User: This site mixes an exposed, valine-rich strand with acidic helices and a histidine-bearing loop, so a binder faces greasy and charged surfaces side by side. It belongs to a hemerythrin HHE cation binding domain-containing protein from Actinomycetes.

The target sequence is: MATTSDVVVASSPQDAEAVEAVEQHHAELAGRLGALTTALVGAAESAEGERFEQAHRSAVRFCTEELLPHAAAEERLLYPAARSREARLVDGMIAEHNSIKGLVDELSAAEQPVRAAAAIRALRALFEVHLLKENELLLPVLAQDPAVSLSTVLEGMHELLGGAEQTESTPSDHGHGHGSCGCGESDSGTPELDVRAVPHAIRHATVFGAFDAIGTGGSLVLVAPHDPLPLLRQLDERAAGRVDVEYLERGPQAWRLRLTRT

The starting minibinder, 76 residues long, is: MRFYLVFRSRRSFRIFLEFLARERGLSRREARALLAAFDAGKSIPALLRILRRYGFRDAGVDIREYREFLRELRRQ

Folding the sequences together gives this model.
């Protein structure tokens, strides 16, 4: 049963834009983690040592360079802004960040493929629920409070994270796969993202994030309810034309496309 | 007091367009065109810019009026 609000009420147009930006960024992070999870689990199943080591390195790098710094910026700037209104929620969110860090440590230290697969799968589940709570319970409180400038908080977070992201130096996008139908299991190790289960507002960002996890020559299978021409145009623009699109199924219930990074 | 709406779903955006149609003069043709563009994948910010060109400033509403509209809609 969904407890998701369809609408967030903001006290300024700048804070409305800030909510949208945060939710898009969260979708990008979740989509990227989802694709990395599928790749690592597939590599663990394959028993191909080099494939596992590459997927493991990619997953650990994302967690240490993007996911944990994002959590730290939230604790420095976002959560203090919310504490006076939602102290118990903030305490719980910080406790979840500690659990996420523990799972990242477990993932990073794992030498056995099955242990790494278990750790990243648990991490993905916890992170998705964590983001949902932040989007549904924390952001609306901040957005509707005229005493809080969410847009100013986000500018501070971008400056804090921009230094780290500038070091990484890639115009990459992030997102998530959610709701899983058993679709990710149809091809060993090829991520499948069914955006019919993804809320429309974050659908494009989810795909962008998942595609960012795909290395050159790698593929992502997109499942959509319609021919996703606007999404494909945006993806092509973001990838500077380095995307190959192959239609695997052309409706009417599902449009399946293989997206390959070239 | 004026607030600004962030829509997460087709349903919430359609309801807002219905509010504009009943309370602010958005035409059925305009509302239908916006929903079709939504279904074709245009982002909510892009659709709000189109609304502005139709003469409707951003998603700002009097929140008490909007909540009363939602209550009346649920009774139907």
């Amino acid at each position: 049963m969904a407890t998701t609000s369809d609408v967030v009420v903001a006290s300024s147009p700048q804070d409305a834009e800030a909510v949208e930006a945060v939710e898009q960024h969260h979708a990008e992070l979740a989509g990227r983690l989802g694709a990395l999870t599928t790749a690592l689990v597939g590599a663990a199943e394959s028993a191909e040592g080099e494939r596992f080591e590459q997927a493991h390195r990619s997953a650990v790098r994302f967690c240490t360079e993007e996911l944990l710094p994002h959590a730290a910026a939230e604790e420095r700037l976002l959560y203090p802004a919310a504490r006076s209104r939602e102290a118990r929620l903030v305490d719980g969110m910080i406790a979840e960040h500690n659990s996420i860090k523990g799972l990242v440590d477990e993932l990073s230290a794992a030498e056995q493929p099955v242990r790494a697969a278990a750790a990243i799968r648990a991490l993905r589940a916890l992170f998705e629920v964590h983001l949902l709570k932040e989007n549904e319970l924390l952001l609306p409180v901040l957005a509707q409070d005229p005493a809080v400038s969410l847009s100013t908080v986000l500018e501070g977070m971008h400056e804090l994270l921009g230094g780290a992201e500038q070091t990484e130096s890639t115009p990459s996008d992030h997102g998530h796969g959610h709701g899983s139908c058993g679709c990710g299991e149809s091809d060993s190790g090829t991520p499948e993202l069914d955006v019919r289960a993804v809320p429309h507002a974050i659908r494009h960002a989810t795909v962008f994030g998942a595609f960012d996890a795909i290395g050159t020559g790698g593929s992502l299978v997109l499942v959509a309810p319609h021919d996703p021409l606007p999404l494909l145009r945006q993806l092509d623009e973001r990838a500077a034309g380095r995307v190959d699109v192959e239609y695997l199924e052309r409706g009417p219930q599902a449009w399946r496309l293989r997206l390959t990074r070239t | 007091m004026r607030f600004y709406l962030v829509f997460r779903s087709r349903r919430s955006f359609r309801i807002f367009l219905e509010f504009l149609a009943r309370e602010r003069g958005l035409s059925r043709r305009e509302a239908r065109a916006l929903l079709a563009a939504f279904d074709a994948g245009k982002s909510i910010p892009a659709l709000l810019r189109i609304l502005r060109r139709y003469g409707f400033r951003d998603a700002g509403v009097d929140i008490r009026e909007y909540r009363e509209f939602l209550r009346e809609l649920r009774r139907q």

How do they fit together?

Model: All structures and outcomes here are computed, not measured. The binder's first strand pairs with the target's, binder Y4 and V6 making backbone hydrogen bonds with target A10 and V8. Binder R8 forms salt bridges with target E23 and E136, and binder F38 rests on target H200. Every edit is to the binder, and each design is compared with the incumbent, the best so far.

User: Is the effect of F38->M/K42->S on affinity positive, negative, or null?

Model: Negative, as predicted. At position 38, in the second helix, methionine gives up phenylalanine's packing and backbone hydrogen bond with target H200. Binder S42, in the next loop, gains a backbone hydrogen bond to that histidine, yet the starting design stays ahead. A flat ring may suit H200 better than a flexible chain.

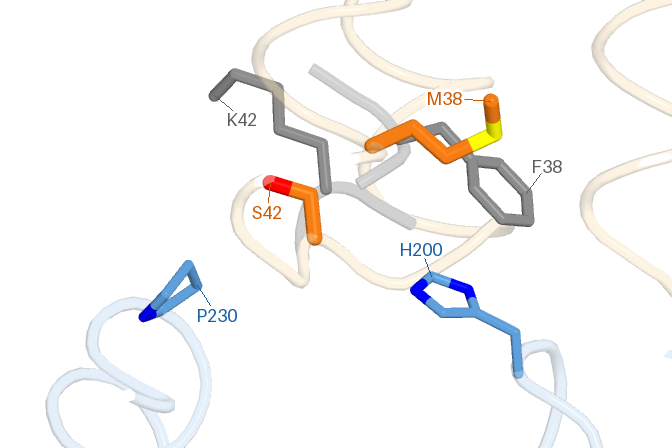
F38->M/K42->S beside target H200 and P230, with old side chains gray, new ones orange and target residues blue. Dashes in these pictures mark polar contacts in a single prediction; some don't hold up in repeat predictions, and the text doesn't count them.

User: How's binding affected by L5->D/G41->A?

Model: Very negatively, in the prediction, with no reliable placement of the binder. Its L5 packs on target V7 in the strand pairing, a greasy setting that probably suits aspartate poorly. Binder G41 only grazes target H200, H204 and P230, but a methyl group could strain its loop.

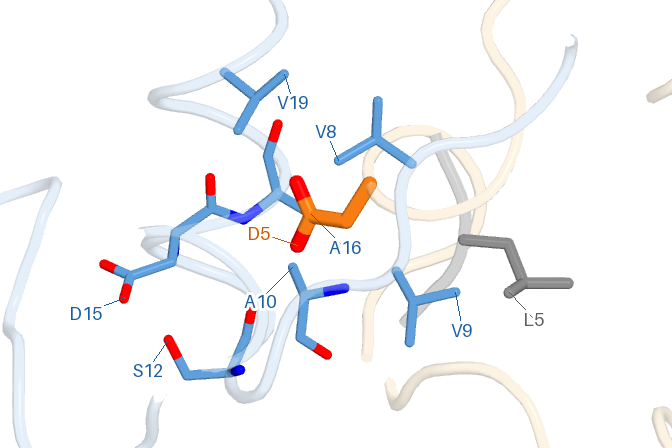
L5->D overlaid on the incumbent's pose, near target V8, V9 and A10.

User: Does L5->F/R8->E reduce the binder's affinity for the target?

Model: Yes, predicted affinity falls sharply, and the pose becomes uncertain. Glutamate puts a negative charge where the binder's loop arginine pairs with target E23 and E136, so repulsion is plausible. The bulkier ring at position 5 may also fit target V7 badly.

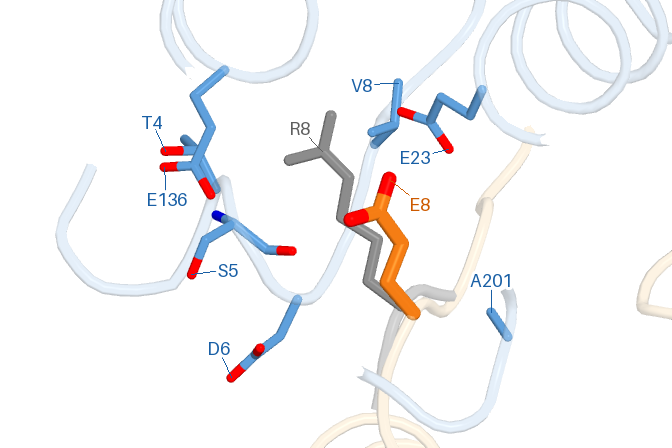
R8->E with target D6, E23 and E136.

User: Which direction does binding move with R8->Y/A40->M?

Model: Steeply downward in the model, which finds no convincing arrangement. Tyrosine cannot make arginine's salt bridges. Methionine also adds bulk to the binder's second helix, where A40 only brushes target P230. Either could contribute.

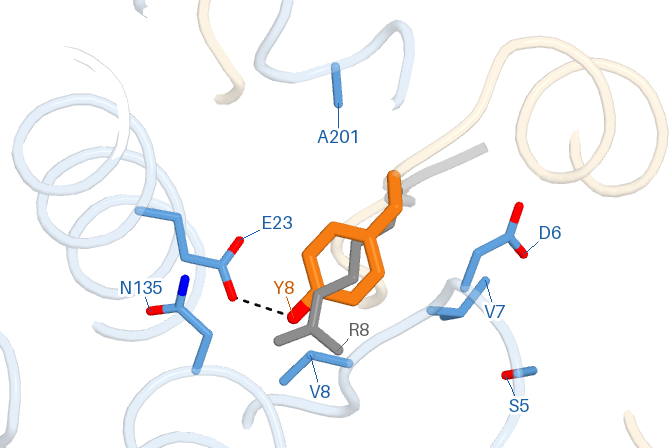
R8->Y with target D6, E23 and N135.

User: So if I introduce S9->T/D39->E, does binding go down?

Model: No, it is predicted to go up, and this design becomes the incumbent. Binder T9 trades serine's hydrogen bond to target D6 for packing against it. In the second helix, D39 only skims target H226, whereas the longer E39 packs on target H200 and makes a backbone hydrogen bond with it. Elsewhere, binder R8, A40 and I44 gain contacts with target A201, P230 and E20, respectively. The pair may seat the binder more snugly.

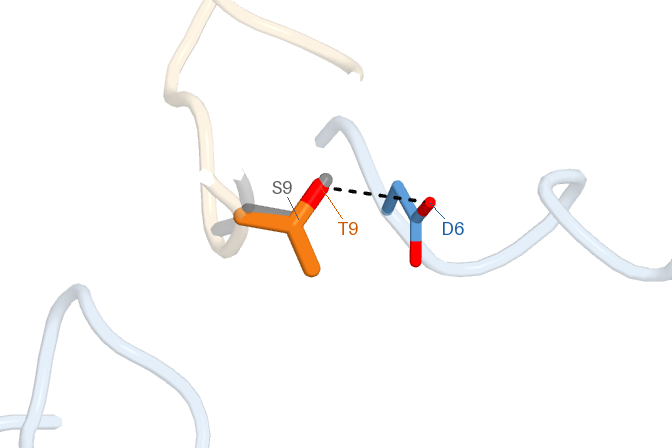
S9->T beside target D6.

User: Is the effect of Y4->I/V6->Y positive, negative, or null?

Model: Strongly negative, by prediction, and no dependable pose emerges. Both positions hydrogen-bond to the target strand through their backbones. Isoleucine removes the ring lying on target S12 and P13, while tyrosine may overfill the space valine occupies among target V8, A16 and V19.

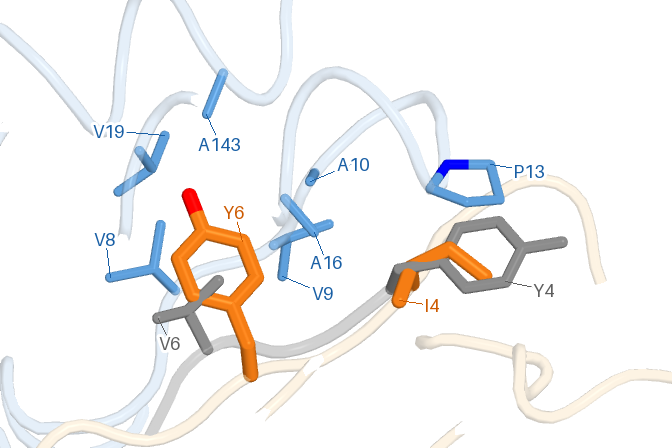
Y4->I/V6->Y with target V8, A10, P13, A16 and V19.

User: How's binding affected by R8->D/F38->M?

Model: The computed effect is very negative, leaving the binding position unresolved. Aspartate is short and carries the same charge as target E23 and E136, arginine's partners. Methionine also removes the ring from target H200, so separate parts of the interface are disturbed together.

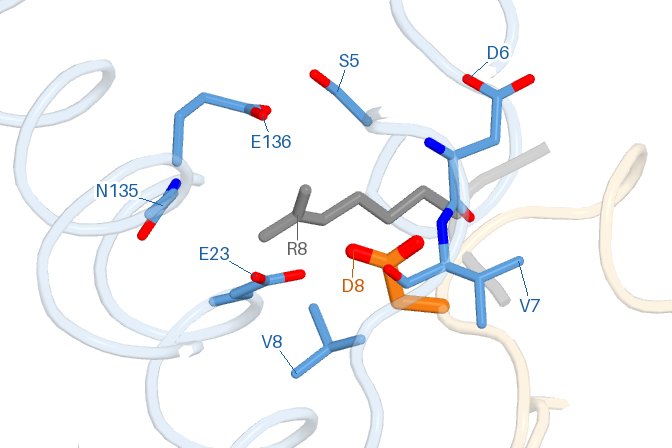
R8->D overlaid on the incumbent's pose, near target D6, E23 and E136.

User: Does F38->Y/I44->L reduce affinity?

Model: No, predicted affinity increases, making this the incumbent. Binder Y38 preserves the packing and backbone hydrogen bond with target H200. In the third helix, L44 keeps the backbone bond to target E20 but shifts its packing from E20 to A16 and E17. Binder V6 gains packing on target E20, while binder F3 loses target S11 and binder E39 loses its bond to H200. Leucine's shape may fit the target helix better, though the hydroxyl on Y38 could matter too.

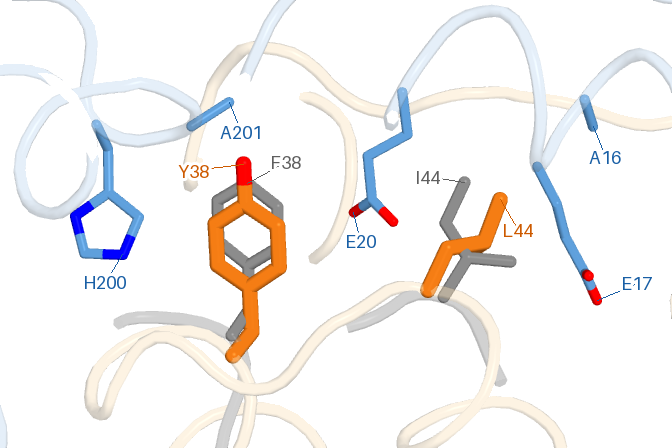
F38->Y/I44->L with target A16, E17, E20 and H200.

User: Which direction does binding move with R8->E/S43->A?

Model: Far downward, according to the prediction, with no trustworthy pose. The binder's loop residue S43 has only marginal contact with target E20. That makes the charge reversal at position 8, facing target E23 and E136, the likelier cause.

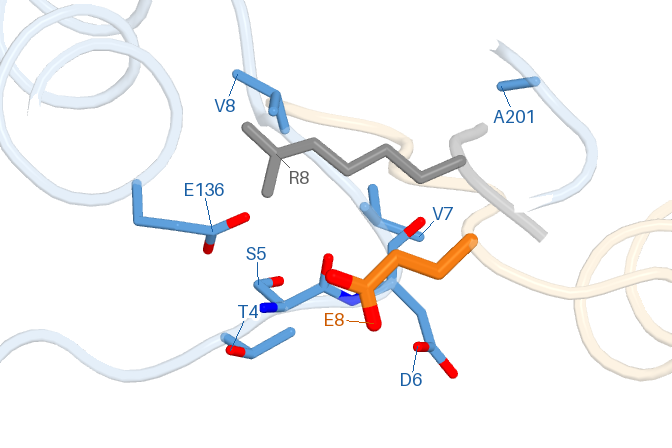
R8->E overlaid on the incumbent's pose, near target D6, V8 and E136.

User: So if I introduce S12->T/E39->D, does binding go down?

Model: Yes, modelled binding drops. In the binder's first helix, T12 keeps serine's packing and hydrogen bond with target D6 and adds packing on target V7. Either acid at position 39 just grazes target H200. Binder L5 loses target V9, and binder R8 loses its backbone bond with target A201, so a small shift in seating may be responsible.

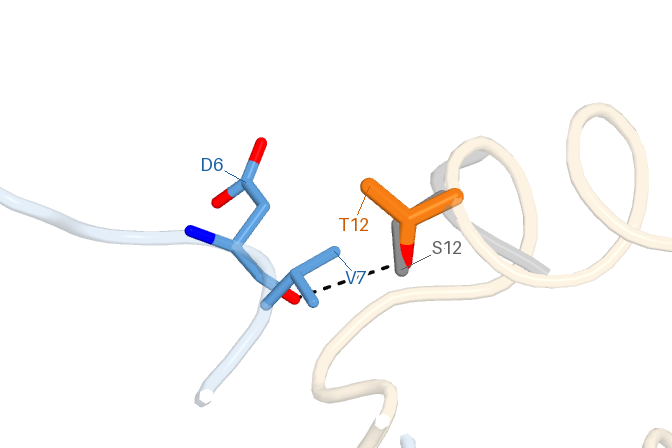
S12->T beside target D6 and V7.

User: Is the effect of R8->H/S12->L positive, negative, or null?

Model: Negative, and predicted to be large. Binder H8 hydrogen-bonds to target E23 and keeps the backbone bond with target A201, but the salt bridges and links to target S5, D6 and N135 vanish. Binder L12 packs on target D6 and V7 but lacks serine's hydrogen bond. Greasy contact seems a poor substitute for this polar network.

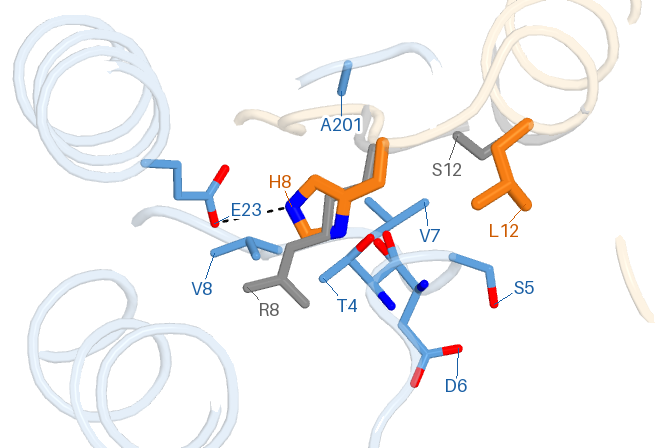
R8->H/S12->L with target D6, V7, E23 and A201.

User: How's binding affected by P45->R/L48->W?

Model: Positively, the model says, and this design takes over as incumbent. Both edits are in the binder's third helix. R45 packs on target E17 as proline does and adds a salt bridge. Where L48 hardly reaches E17, W48 spreads over target P13, A16 and E17, plausibly burying more surface. Binder L44 gives up E17, while binder F3 and E39 recover their contacts with target S11 and H200.

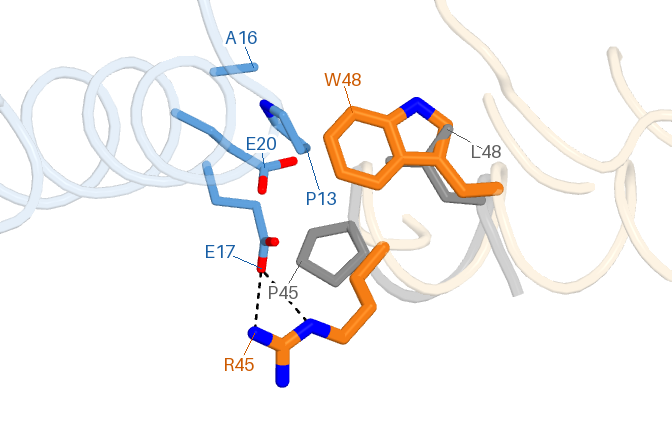
P45->R/L48->W with target P13, A16 and E17.

User: Does R45->M/I63->L reduce affinity?

Model: No, predicted affinity seems steady, and the incumbent stays. Binder M45 loses the salt bridge and most contact with target E17. In the fourth helix, L63 packs on target V9 as isoleucine does. The salt bridge thus looks dispensable, unless leucine offsets its loss.

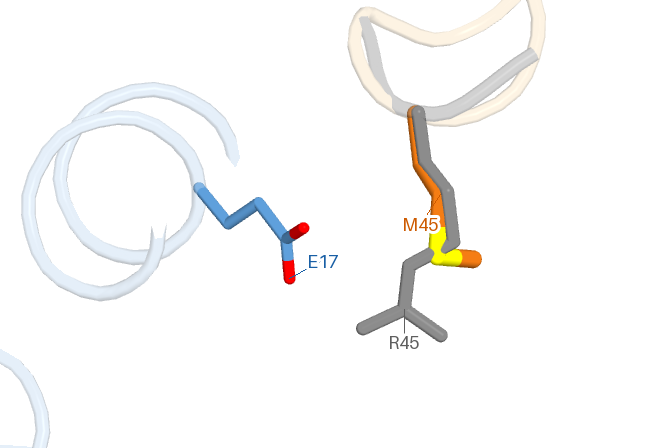
R45->M beside target E17.

User: Which direction does binding move with F7->M/R8->Y?

Model: Downward, as computed. Binder F7, on the strand, has little contact with the target, whereas M7 packs on target V8, V19, E23 and N135. However, Y8 loses arginine's whole network and merely skims target A201, and binder I63 leaves target V9. Methionine may partly fill the vacated space, which could explain why a pose survives here but not with R8->Y/A40->M.

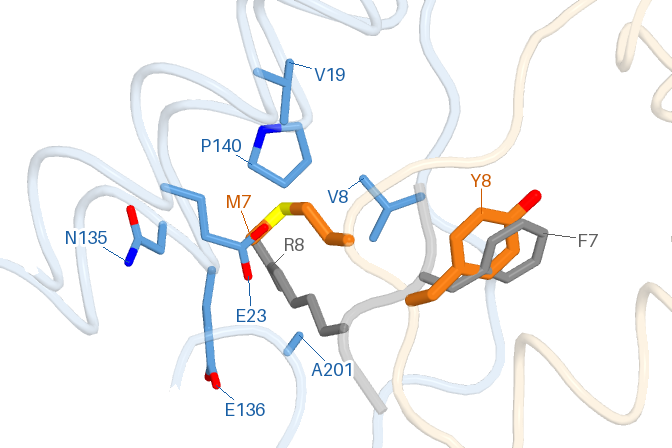
F7->M/R8->Y with target V8, V19, E23, N135 and A201.

User: So if I introduce L5->M/Y38->N, does binding go down?

Model: Yes, the prediction drops heavily and gives no credible pose. In the incumbent, L5 packs on target V7 and V9, and methionine, though greasy, is more flexible and differently shaped. Asparagine removes the ring against target H200. Their separate costs are unknown.

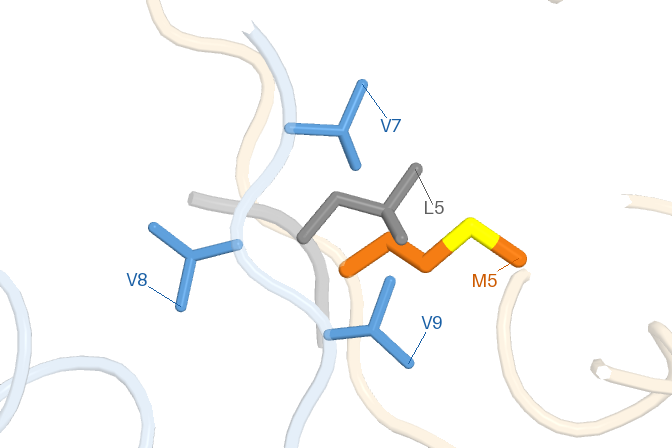
L5->M with target V7, V8 and V9.

User: Is the effect of V6->G/W48->Y positive, negative, or null?

Model: Negative, in the model. Binder G6 keeps the backbone bond with target V8 but loses valine's packing on V8, A16 and V19. Binder Y48 covers target P13 without reaching A16 or E17. Binder Y4 and L44 pick up target S11 and E17, but that apparently fails to make up for the smaller side chains.

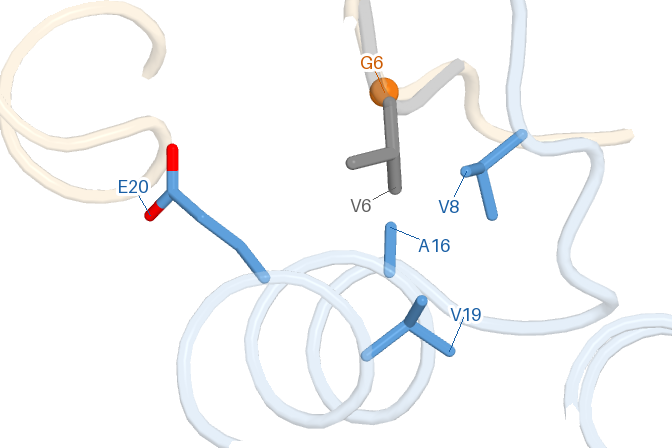
V6->G with target V8, A16 and V19.

User: How's binding affected by R8->K/W48->L?

Model: Negatively, by prediction. Binder K8 retains the salt bridges to target E23 and E136 but loses the hydrogen bonds to the backbone of target S5 and N135, which arginine's broader head can supply. Binder L48 gives up tryptophan's packing on target P13, A16 and E17. Either loss could account for the decline.

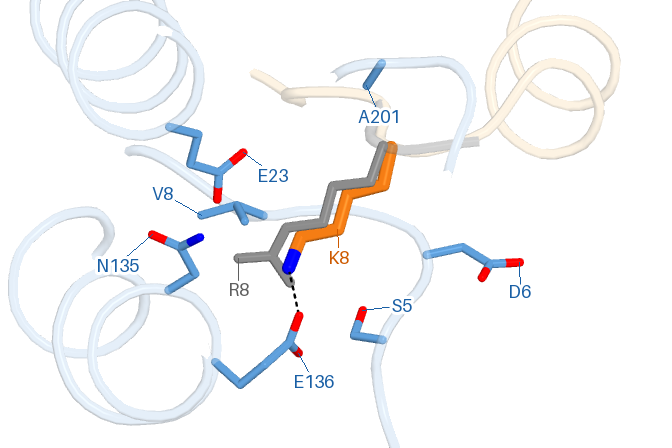
R8->K with target S5, E23, N135 and E136.

User: Does L5->G/S12->K reduce affinity?

Model: Yes, predicted affinity decreases. Binder G5 loses the packing on target V7 and V9, and binder I63 also slips off V9. Binder K12 packs on target D6 and V7, but forms no salt bridge and loses serine's hydrogen bond. Binder F7 gains contact with V7, perhaps softening the loss of leucine.

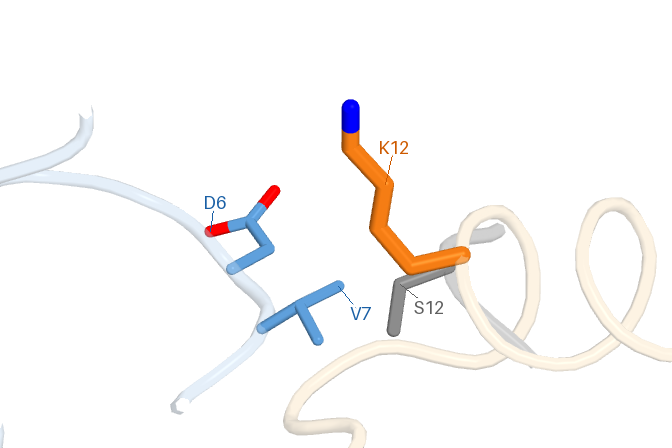
S12->K beside target D6 and V7.

User: Which design comes out best overall?

Model: The incumbent carrying S9->T/F38->Y/D39->E/I44->L/P45->R/L48->W. It is predicted to bind far better than the start, with a confidently modelled interface.

Its sequence is: MRFYLVFRTRRSFRIFLEFLARERGLSRREARALLAAYEAGKSLRALWRILRRYGFRDAGVDIREYREFLRELRRQ

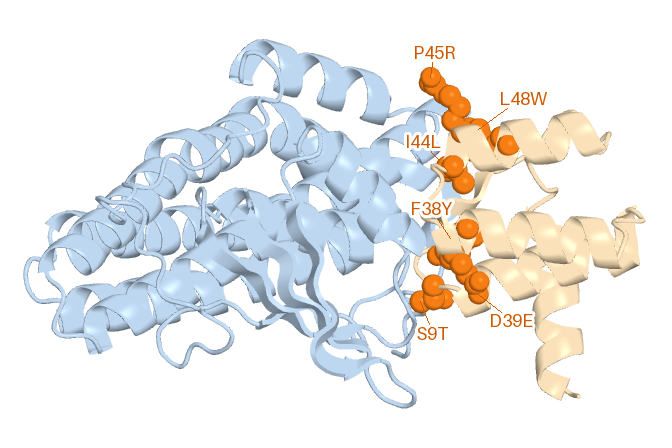
The whole final complex, with the target pale blue, the binder pale orange and side chains that differ from the start as orange spheres.

User: What does this target want from a binder?

Model: Since the edits come in pairs, preferences at single positions are inferences. The predictions favor a binder strand paired with target V8 and A10, carrying a ring at position 4, leucine at 5 against target V7 and V9, and compact valine at 6. They favor arginine at 8, offering both charge for target E23 and E136 and hydrogen bonds to nearby backbone. Around target D6, they lean toward threonine at 9 and small, hydrogen-bonding serine at 12.

Beyond the strand, they favor an aromatic residue at 38 and glutamate at 39 beside target H200, with leucine at 44 and broad tryptophan at 48 against the target helix spanning P13 to E20. Positions 45 and 63 appear more tolerant. They argue against replacing binder R8, especially with an acid, against changing the size or shape of binder L5 and V6, and against removing the ring at 38 or shrinking the one at 48.